The starting design was an antibody Fv modelled against regulatory protein RecX. Both the structures and the changes in binding came from computational prediction, not from lab measurement.

Target: MADEVLSRFEEVGLINDSAFADAWVESRHHGRGLARRALARELRTKGVDSALIDEAVAQLDSEQEEATARELVARKLRSTRGLDRDKRLRRLAGMLARKGYPEGMALRVVRQALEGEDTEGLEDEGY

Starting design: VH: QVQLVQSGAEVKKPGSSVKVSCKASGYIFKLYEINWVRQAPGQGLEWMGRVWLYFDSIDYAEKFKKRVTITADKSTSTAYMELSSLRSEDTAVYYCARDDDDGDVPGYWGQGTLVTVSS VL: EIVLTQSPDFQSVTPKEKVTITCSANSALDTIYWYQQKPDQSPKLWVHGNSNLESGVPSRFSGSGSGTDFTLTINSLEAEDAATYYCHHVNNNTDTFGGGTKVEIK

This is the structural model for those sequences.
Amino acid sequence: MADEVLSRFEEVGLINDSAFADAWVESRHHGRGLARRALARELRTKGVDSALIDEAVAQLDSEQEEATARELVARKLRSTRGLDRDKRLRRLAGMLARKGYPEGMALRVVRQALEGEDTEGLEDEGY
Amino acid sequence: QVQLVQSGAEVKKPGSSVKVSCKASGYIFKLYEINWVRQAPGQGLEWMGRVWLYFDSIDYAEKFKKRVTITADKSTSTAYMELSSLRSEDTAVYYCARDDDDGDVPGYWGQGTLVTVSS
Amino acid sequence: EIVLTQSPDFQSVTPKEKVTITCSANSALDTIYWYQQKPDQSPKLWVHGNSNLESGVPSRFSGSGSGTDFTLTINSLEAEDAATYYCHHVNNNTDTFGGGTKVEIK
């Protein structure tokens, strides 16, 4: 659905950049987990004006970004279990960095997930 | 589009060193790791090491760690692999490879650099 | 140390026949990957995470397996599938490739 909407904007030419940017933010944040920094970079590559980019990414706040970061890490935790803790930290934090999350948030979220991997007392993290 | 362009083929004498370059484009260089993999003629793939650019960390395969040096220059988006004390059995095609988009495994490969070590 | 053993080393197969390539690990693994390599070309990631075909990979390919035993299958071999296939696992201090399985058209 979200990908189909974006394809329509691209096929008919943009009706306006604001609508395109808003749809892009919604689709890529919820579909790919991109944080505001990465969303802004992508919109810039698409030629969207900086003022419109700022307005579109403002839909997300730090609490929404952090919740998404936790979901991303939770999904990838299992695939890193064969690695030492330090390599798991770097791989998981690297994934968040590539998606545009600030380094401090990324390291905090990953450390918390690794400490709570045996699932005790972590159900309140805001899924 | 992600591209990795490697330096050209080299012919080396035993005992010398070779340094292969891998110029990256089409992505943010520091955010992905670069792996080095070699393949001797008619043989399989052999992982040599990787650099984790974001953390400036390096993993070397045990077989190569005394002879290989992996570096990267973020300002030119170029990774390097230097193999010293060359022997005839080091004759191989040397590949650089960036991780796939998920950061799990080598997904984007350079064209390969043939290094021939002849006595 | 993780060791990946592929079988067979070589297959010559009649067009349209089924090809089965196995990859056995010396200890249980969650995930392996498959690469295809044609002569004089770089390897290509072919199957991601046991069974997920990469974009552009024909549906006649399938990956399966768990634990220590993994399989890549070509249900009906086409000429363009003649290549060497490698299984791969990422480890802490080494990435490991299987020895390869060369597939030829008979």

Numbering is sequential along each chain. Binder residues are labelled heavy or light, and all others belong to the target.

The Fv sat on a mostly helical surface rich in arginine and lysine. Heavy CDR1 lay against Arg41, Ala97 and Arg98, while the aromatic side chains of heavy CDR2 covered the helix from Arg90 to Ala97. Heavy Glu33, Asp59 and Asp104 formed salt bridges with Arg91, Lys87 and Lys76, respectively, and light Asn92 reached the loop around Asp84.

## Variant 1: heavy 32

The model suggested that arginine in place of heavy Tyr32 left affinity about where it was. Like the tyrosine, it rested against Arg98, though it brought two positive charges together. Heavy Leu31 lost touch with Ala97, and heavy Asp102 lost its backbone hydrogen bond to Arg98. The long side chain may have replaced enough of the ring's surface to compensate. Tyrosine stayed.

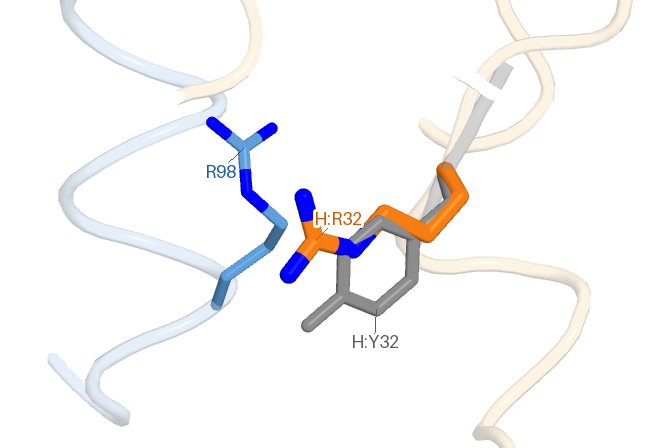
Arginine in place of heavy Tyr32 beside Arg98, with the old side chain gray, the new one orange and the target blue. Here and below, any dashes link polar atoms that lie close in one sampled model; the discussion ignores those that don't recur across predictions.

## Variant 2: heavy 55

Aspartate in place of heavy Phe55 was predicted to impair binding severely. The phenylalanine had covered Arg90 and Ala93, and without it the binder could not be placed reliably. An acid near arginine sounds attractive, but this spot apparently needed nonpolar surface.

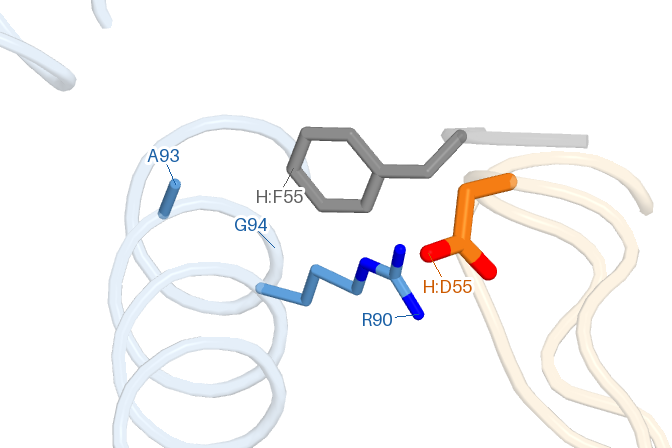
Aspartate in place of heavy Phe55, with target Arg90, Ala93 and Gly94.

## Variant 3: heavy 32 and 54, light 93

With phenylalanine in place of both heavy Tyr32 and heavy Tyr54, and arginine in place of light Asn93, the binder was modelled as looser than the running best. Both rings kept their partners, and heavy Phe54 also reached Glu103. Light Asn93 had grazed Lys87, whereas the arginine found no lasting partner. Hydrogen bonds appeared elsewhere, but the salt bridge from heavy Glu33 to Arg91 went. No single mutation could be blamed.

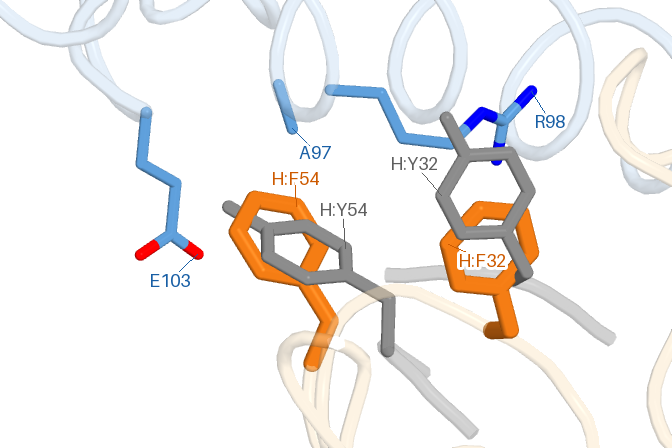
Phenylalanine in place of heavy Tyr32 and Tyr54, with target Ala97, Arg98 and Glu103.

## Variant 4: heavy 59, 101 and 102

With glutamine in place of heavy Asp59 and asparagine in place of heavy Asp101 and Asp102, the binder was expected to bind much more loosely. Heavy Asp59 had paired with Lys87, heavy Asp101 had brushed Arg98, and heavy Asp102 had made backbone hydrogen bonds with Lys76 and Arg98. No dependable arrangement emerged, plausibly because so much negative charge was removed opposite a basic surface.

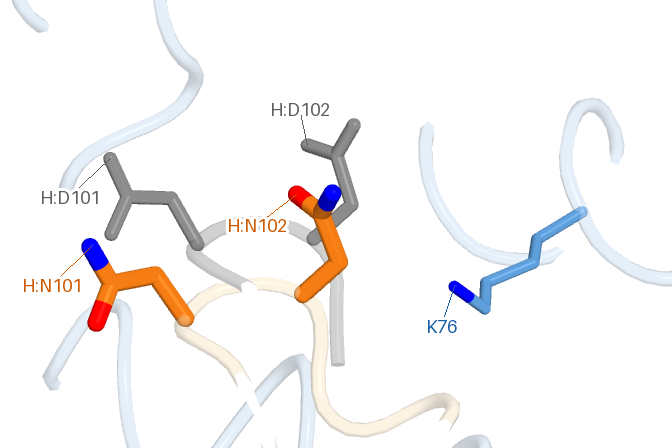
Asparagine in place of heavy Asp101 and Asp102, with target Lys76.

## Variant 5: heavy 32

Modelling aspartate in place of heavy Tyr32 suggested far poorer binding. The ring's contact with Arg98 gave way to an uncertain complex. Since arginine had been tolerated here, a side chain large enough to lie along Arg98 seemed to matter more than opposite charge.

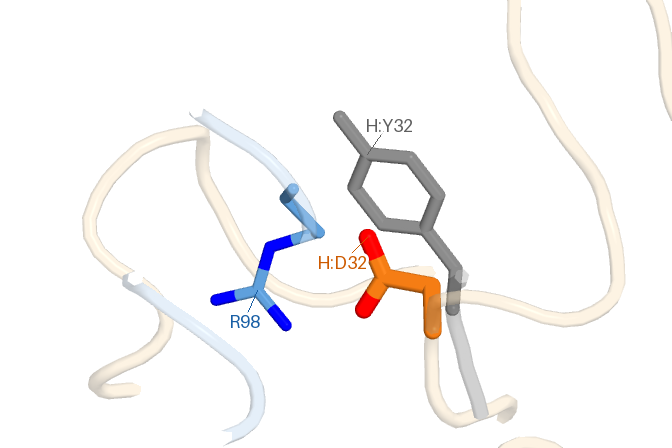
Aspartate in place of heavy Tyr32, with target Arg98.

## Variant 6: heavy 52

The next mutation was asparagine in place of heavy Trp52, with no net effect predicted. Tryptophan had leaned on Arg90 and Arg91, while asparagine only skimmed Arg90. The same neighboring contacts vanished as in variant 1, but heavy Asp99 gained a salt bridge to Arg98 and light Asn93 a hydrogen bond to Lys87, perhaps balancing the losses. Tryptophan stayed.

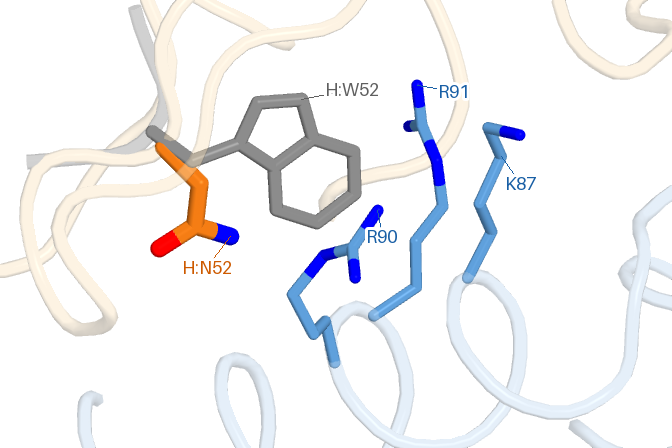
Asparagine in place of heavy Trp52, with target Lys87, Arg90 and Arg91.

## Variant 7: heavy 104

The model suggested that glutamate in place of heavy Asp104 raised affinity. This CDR3 residue kept its salt bridge to Lys76 and its backbone hydrogen bond with Arg91, and now also lay against Arg91 and paired with its charge. The extra methylene presumably let one acid serve both basic residues. Although heavy Glu33 and Gly103 lost their bonds to Arg91, this became the running best.

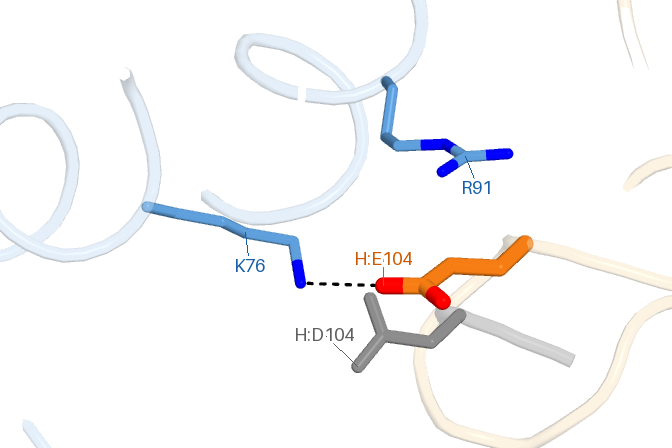
Glutamate in place of heavy Asp104, with target Lys76 and Arg91.

## Variant 8: light 92

Tryptophan in place of light Asn92 was predicted to weaken binding drastically. In the running best the asparagine sat against Lys87, and with tryptophan the model found no convincing fit. The bulky ring may have lacked room beside the target loop.

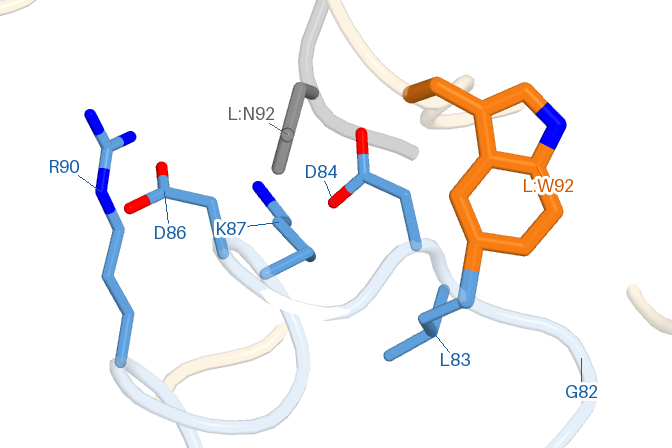
Tryptophan in place of light Asn92, with target residues including Asp84, Lys87 and Arg90.

## Variant 9: heavy 31

Proline in place of heavy Leu31 gave a computed fit much looser than that of the running best. Leucine had nestled against Ala97 and Arg98, but the proline variant had no trustworthy placement. Proline offers less reach and restricts the backbone, either of which could have unsettled CDR1.

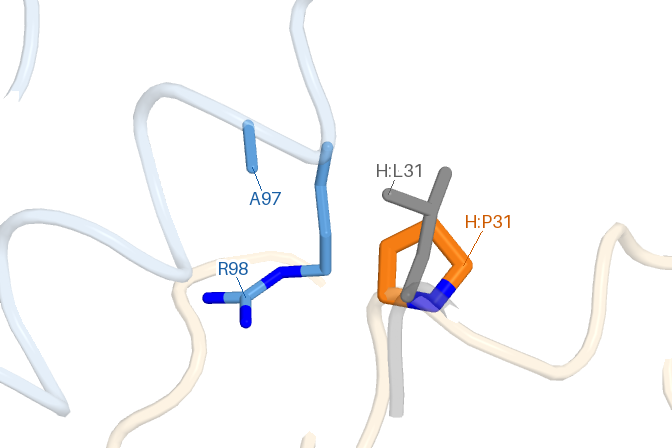
Proline in place of heavy Leu31, with target Ala97 and Arg98.

## Variant 10: heavy 28, 52 and 103

With valine in place of heavy Ile28, leucine in place of heavy Trp52 and alanine in place of heavy Gly103, the binder was expected to bind far more weakly. The original residues had met Arg41, covered Arg90 and Gly94, and grazed Arg91 and Arg98, respectively. The new complex was too uncertain to interpret. Tryptophan had been replaceable earlier, so its loss alone was not an obvious explanation.

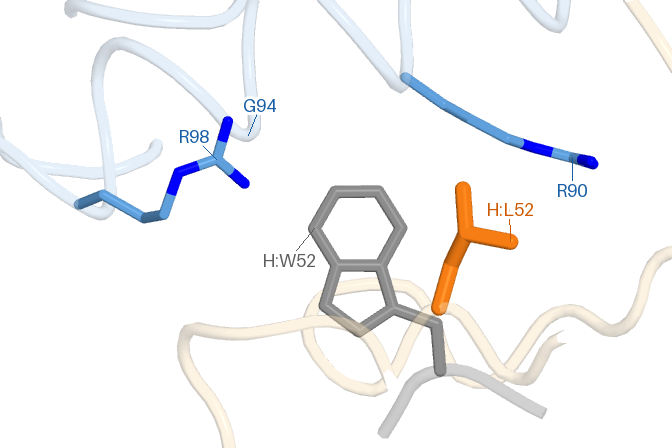
Leucine in place of heavy Trp52, with target Arg90, Gly94 and Arg98.

## Variant 11: light 91

Modelling glycine in place of light Asn91 suggested essentially unchanged binding. Asparagine had touched Leu83 and hydrogen-bonded to the backbone of Asp84, whereas glycine only brushed Leu83 and Lys87. Those contacts apparently contributed little, and the running best stood.

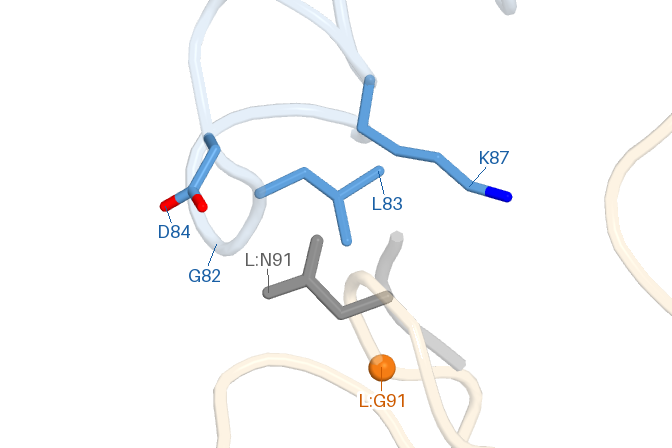
Glycine in place of light Asn91, with target Gly82, Leu83, Asp84 and Lys87.

## Variant 12: light 30, 91 and 92

This variant had glutamine in place of light Asp30, glycine in place of light Asn91 and serine in place of light Asn92, and the prediction was enhanced binding. Light Gln30 kept the aspartate's hydrogen bond to the Gly82 backbone and also reached that of Arg78. Light Ser92 traded contact with Lys87 for contact with Asp84, taking over the backbone hydrogen bond that light Asn91 gave up. Glycine alone had been neutral, so the gain probably came from the other mutations or from the combination. All three were carried forward.

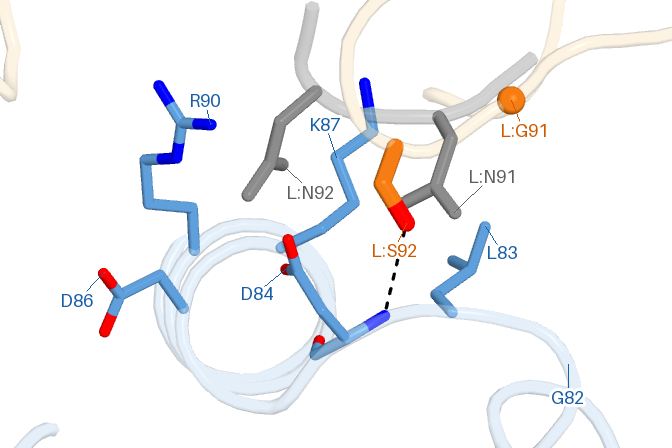
Glycine in place of light Asn91 and serine in place of light Asn92, with target residues including Leu83, Asp84 and Lys87.

## Variant 13: heavy 54

The model suggested that proline in place of heavy Tyr54 left affinity far lower. Tyrosine had spanned Ala97 and Glu103, and with proline no credible docking remained. Losing the ring, distorting CDR2, or both could have been responsible.

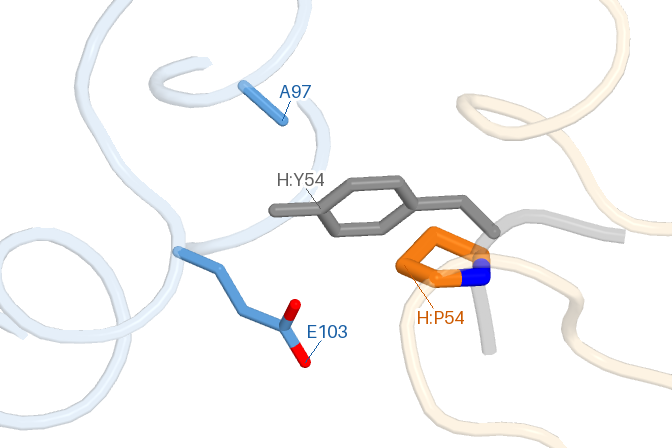
Proline in place of heavy Tyr54, with target Ala97 and Glu103.

## Variant 14: light 93

Lysine in place of light Asn93 was predicted to improve binding, and it joined the running best. Asparagine had made slight contact with Asp84, while lysine sat near the similarly charged Arg90. That would normally be unfavorable, so the contacts did not explain the gain.

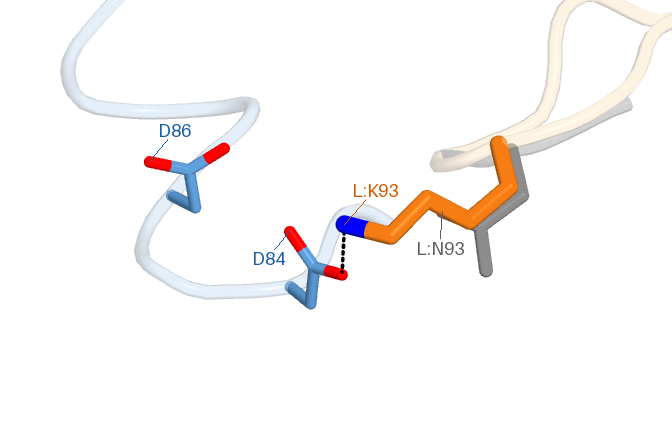
Lysine in place of light Asn93, with target Asp84 and Asp86.

## Variant 15: heavy 31

With tryptophan in place of heavy Leu31, the binder was modelled as looser than the running best. The tryptophan kept contact with Arg98, added a backbone hydrogen bond there and reached Arg41, but abandoned Ala97. Heavy Tyr54 also lost Glu103. Taken with the proline result, this hinted that leucine's size and shape suited the site.

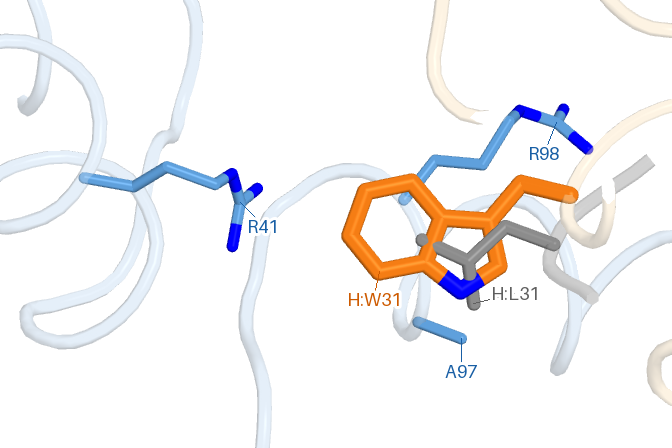
Tryptophan in place of heavy Leu31, with target Arg41, Ala97 and Arg98.

## Variant 16: heavy 52 and 54, light 51

With aspartate in place of heavy Trp52, leucine in place of heavy Tyr54 and threonine in place of light Ser51, the binder was expected to bind much as before. Heavy Asp52 exchanged the ring's contacts with Arg90 and Gly94 for a salt bridge to Arg90. Heavy Leu54 only skimmed Gly94 and Ala97, heavy Phe55 lost Ala93 and Gly94, and light 51 had no regular partner either way. The salt bridge may have offset the thinner packing. None was kept.

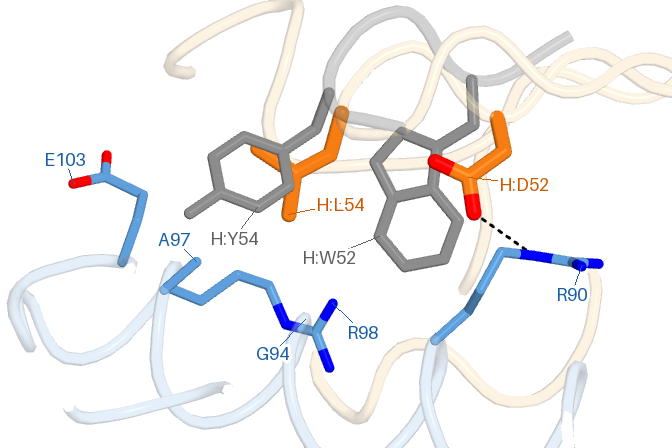
Aspartate in place of heavy Trp52 and leucine in place of heavy Tyr54, with target residues including Arg90, Gly94 and Ala97.

## Variant 17: light 29

Modelling valine in place of light Leu29 suggested about the same binding. Neither side chain consistently touched the target, so little change was unsurprising. Leucine stayed.

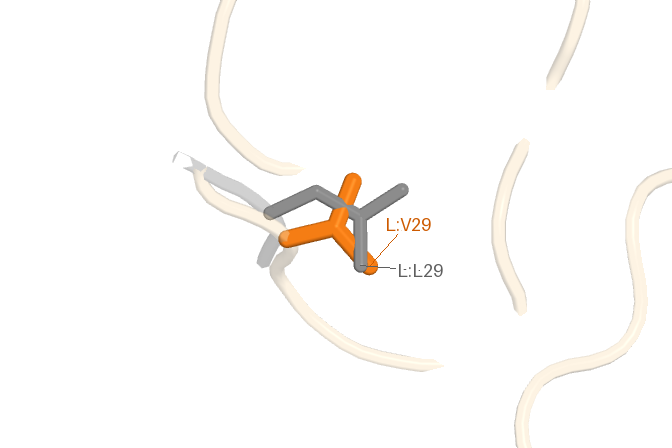
Valine in place of light Leu29, with no target residue near enough to show.

## The final design

The best design was variant 14, carrying heavy Glu104 and light Gln30, Gly91, Ser92 and Lys93. It was predicted to bind far better than the start, with a confidently modelled interface.

Final design: VH: QVQLVQSGAEVKKPGSSVKVSCKASGYIFKLYEINWVRQAPGQGLEWMGRVWLYFDSIDYAEKFKKRVTITADKSTSTAYMELSSLRSEDTAVYYCARDDDDGEVPGYWGQGTLVTVSS VL: EIVLTQSPDFQSVTPKEKVTITCSANSALQTIYWYQQKPDQSPKLWVHGNSNLESGVPSRFSGSGSGTDFTLTINSLEAEDAATYYCHHVGSKTDTFGGGTKVEIK

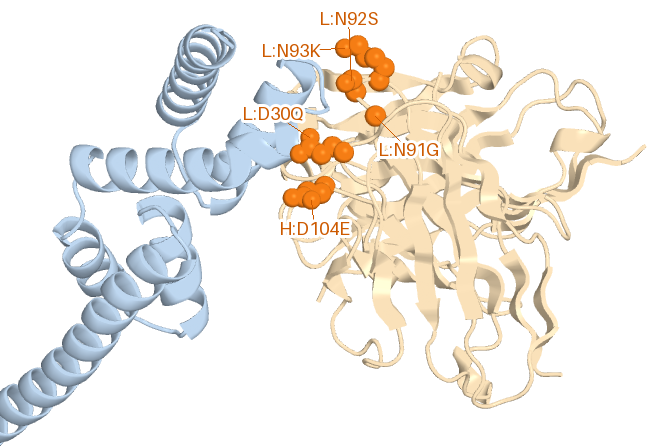
The final complex, with the target pale blue, the binder pale orange and the side chains that differ from the start as orange spheres.

The predictions favored a mix of shape and charge against this target. The helix from Arg90 to Arg98 was best covered by leucine at heavy 31, a large side chain at heavy 32 and phenylalanine at heavy 55. Heavy 52 was more forgiving and accepted small polar residues. Glutamate at heavy 104 was preferred for reaching Lys76 and Arg91.

On the light chain, the favored combination was glutamine at 30, glycine at 91 and serine at 92, with the polar pair bonding to the target backbone from Arg78 to Asp84. Lysine at light 93 was also favored, for unclear reasons.

The predictions argued against proline at heavy 31 or 54, tryptophan at heavy 31 or light 92, and neutralizing heavy Asp59, Asp101 and Asp102 together. Even on so basic a surface, they also disfavored aspartate in place of the rings at heavy 32 and 55.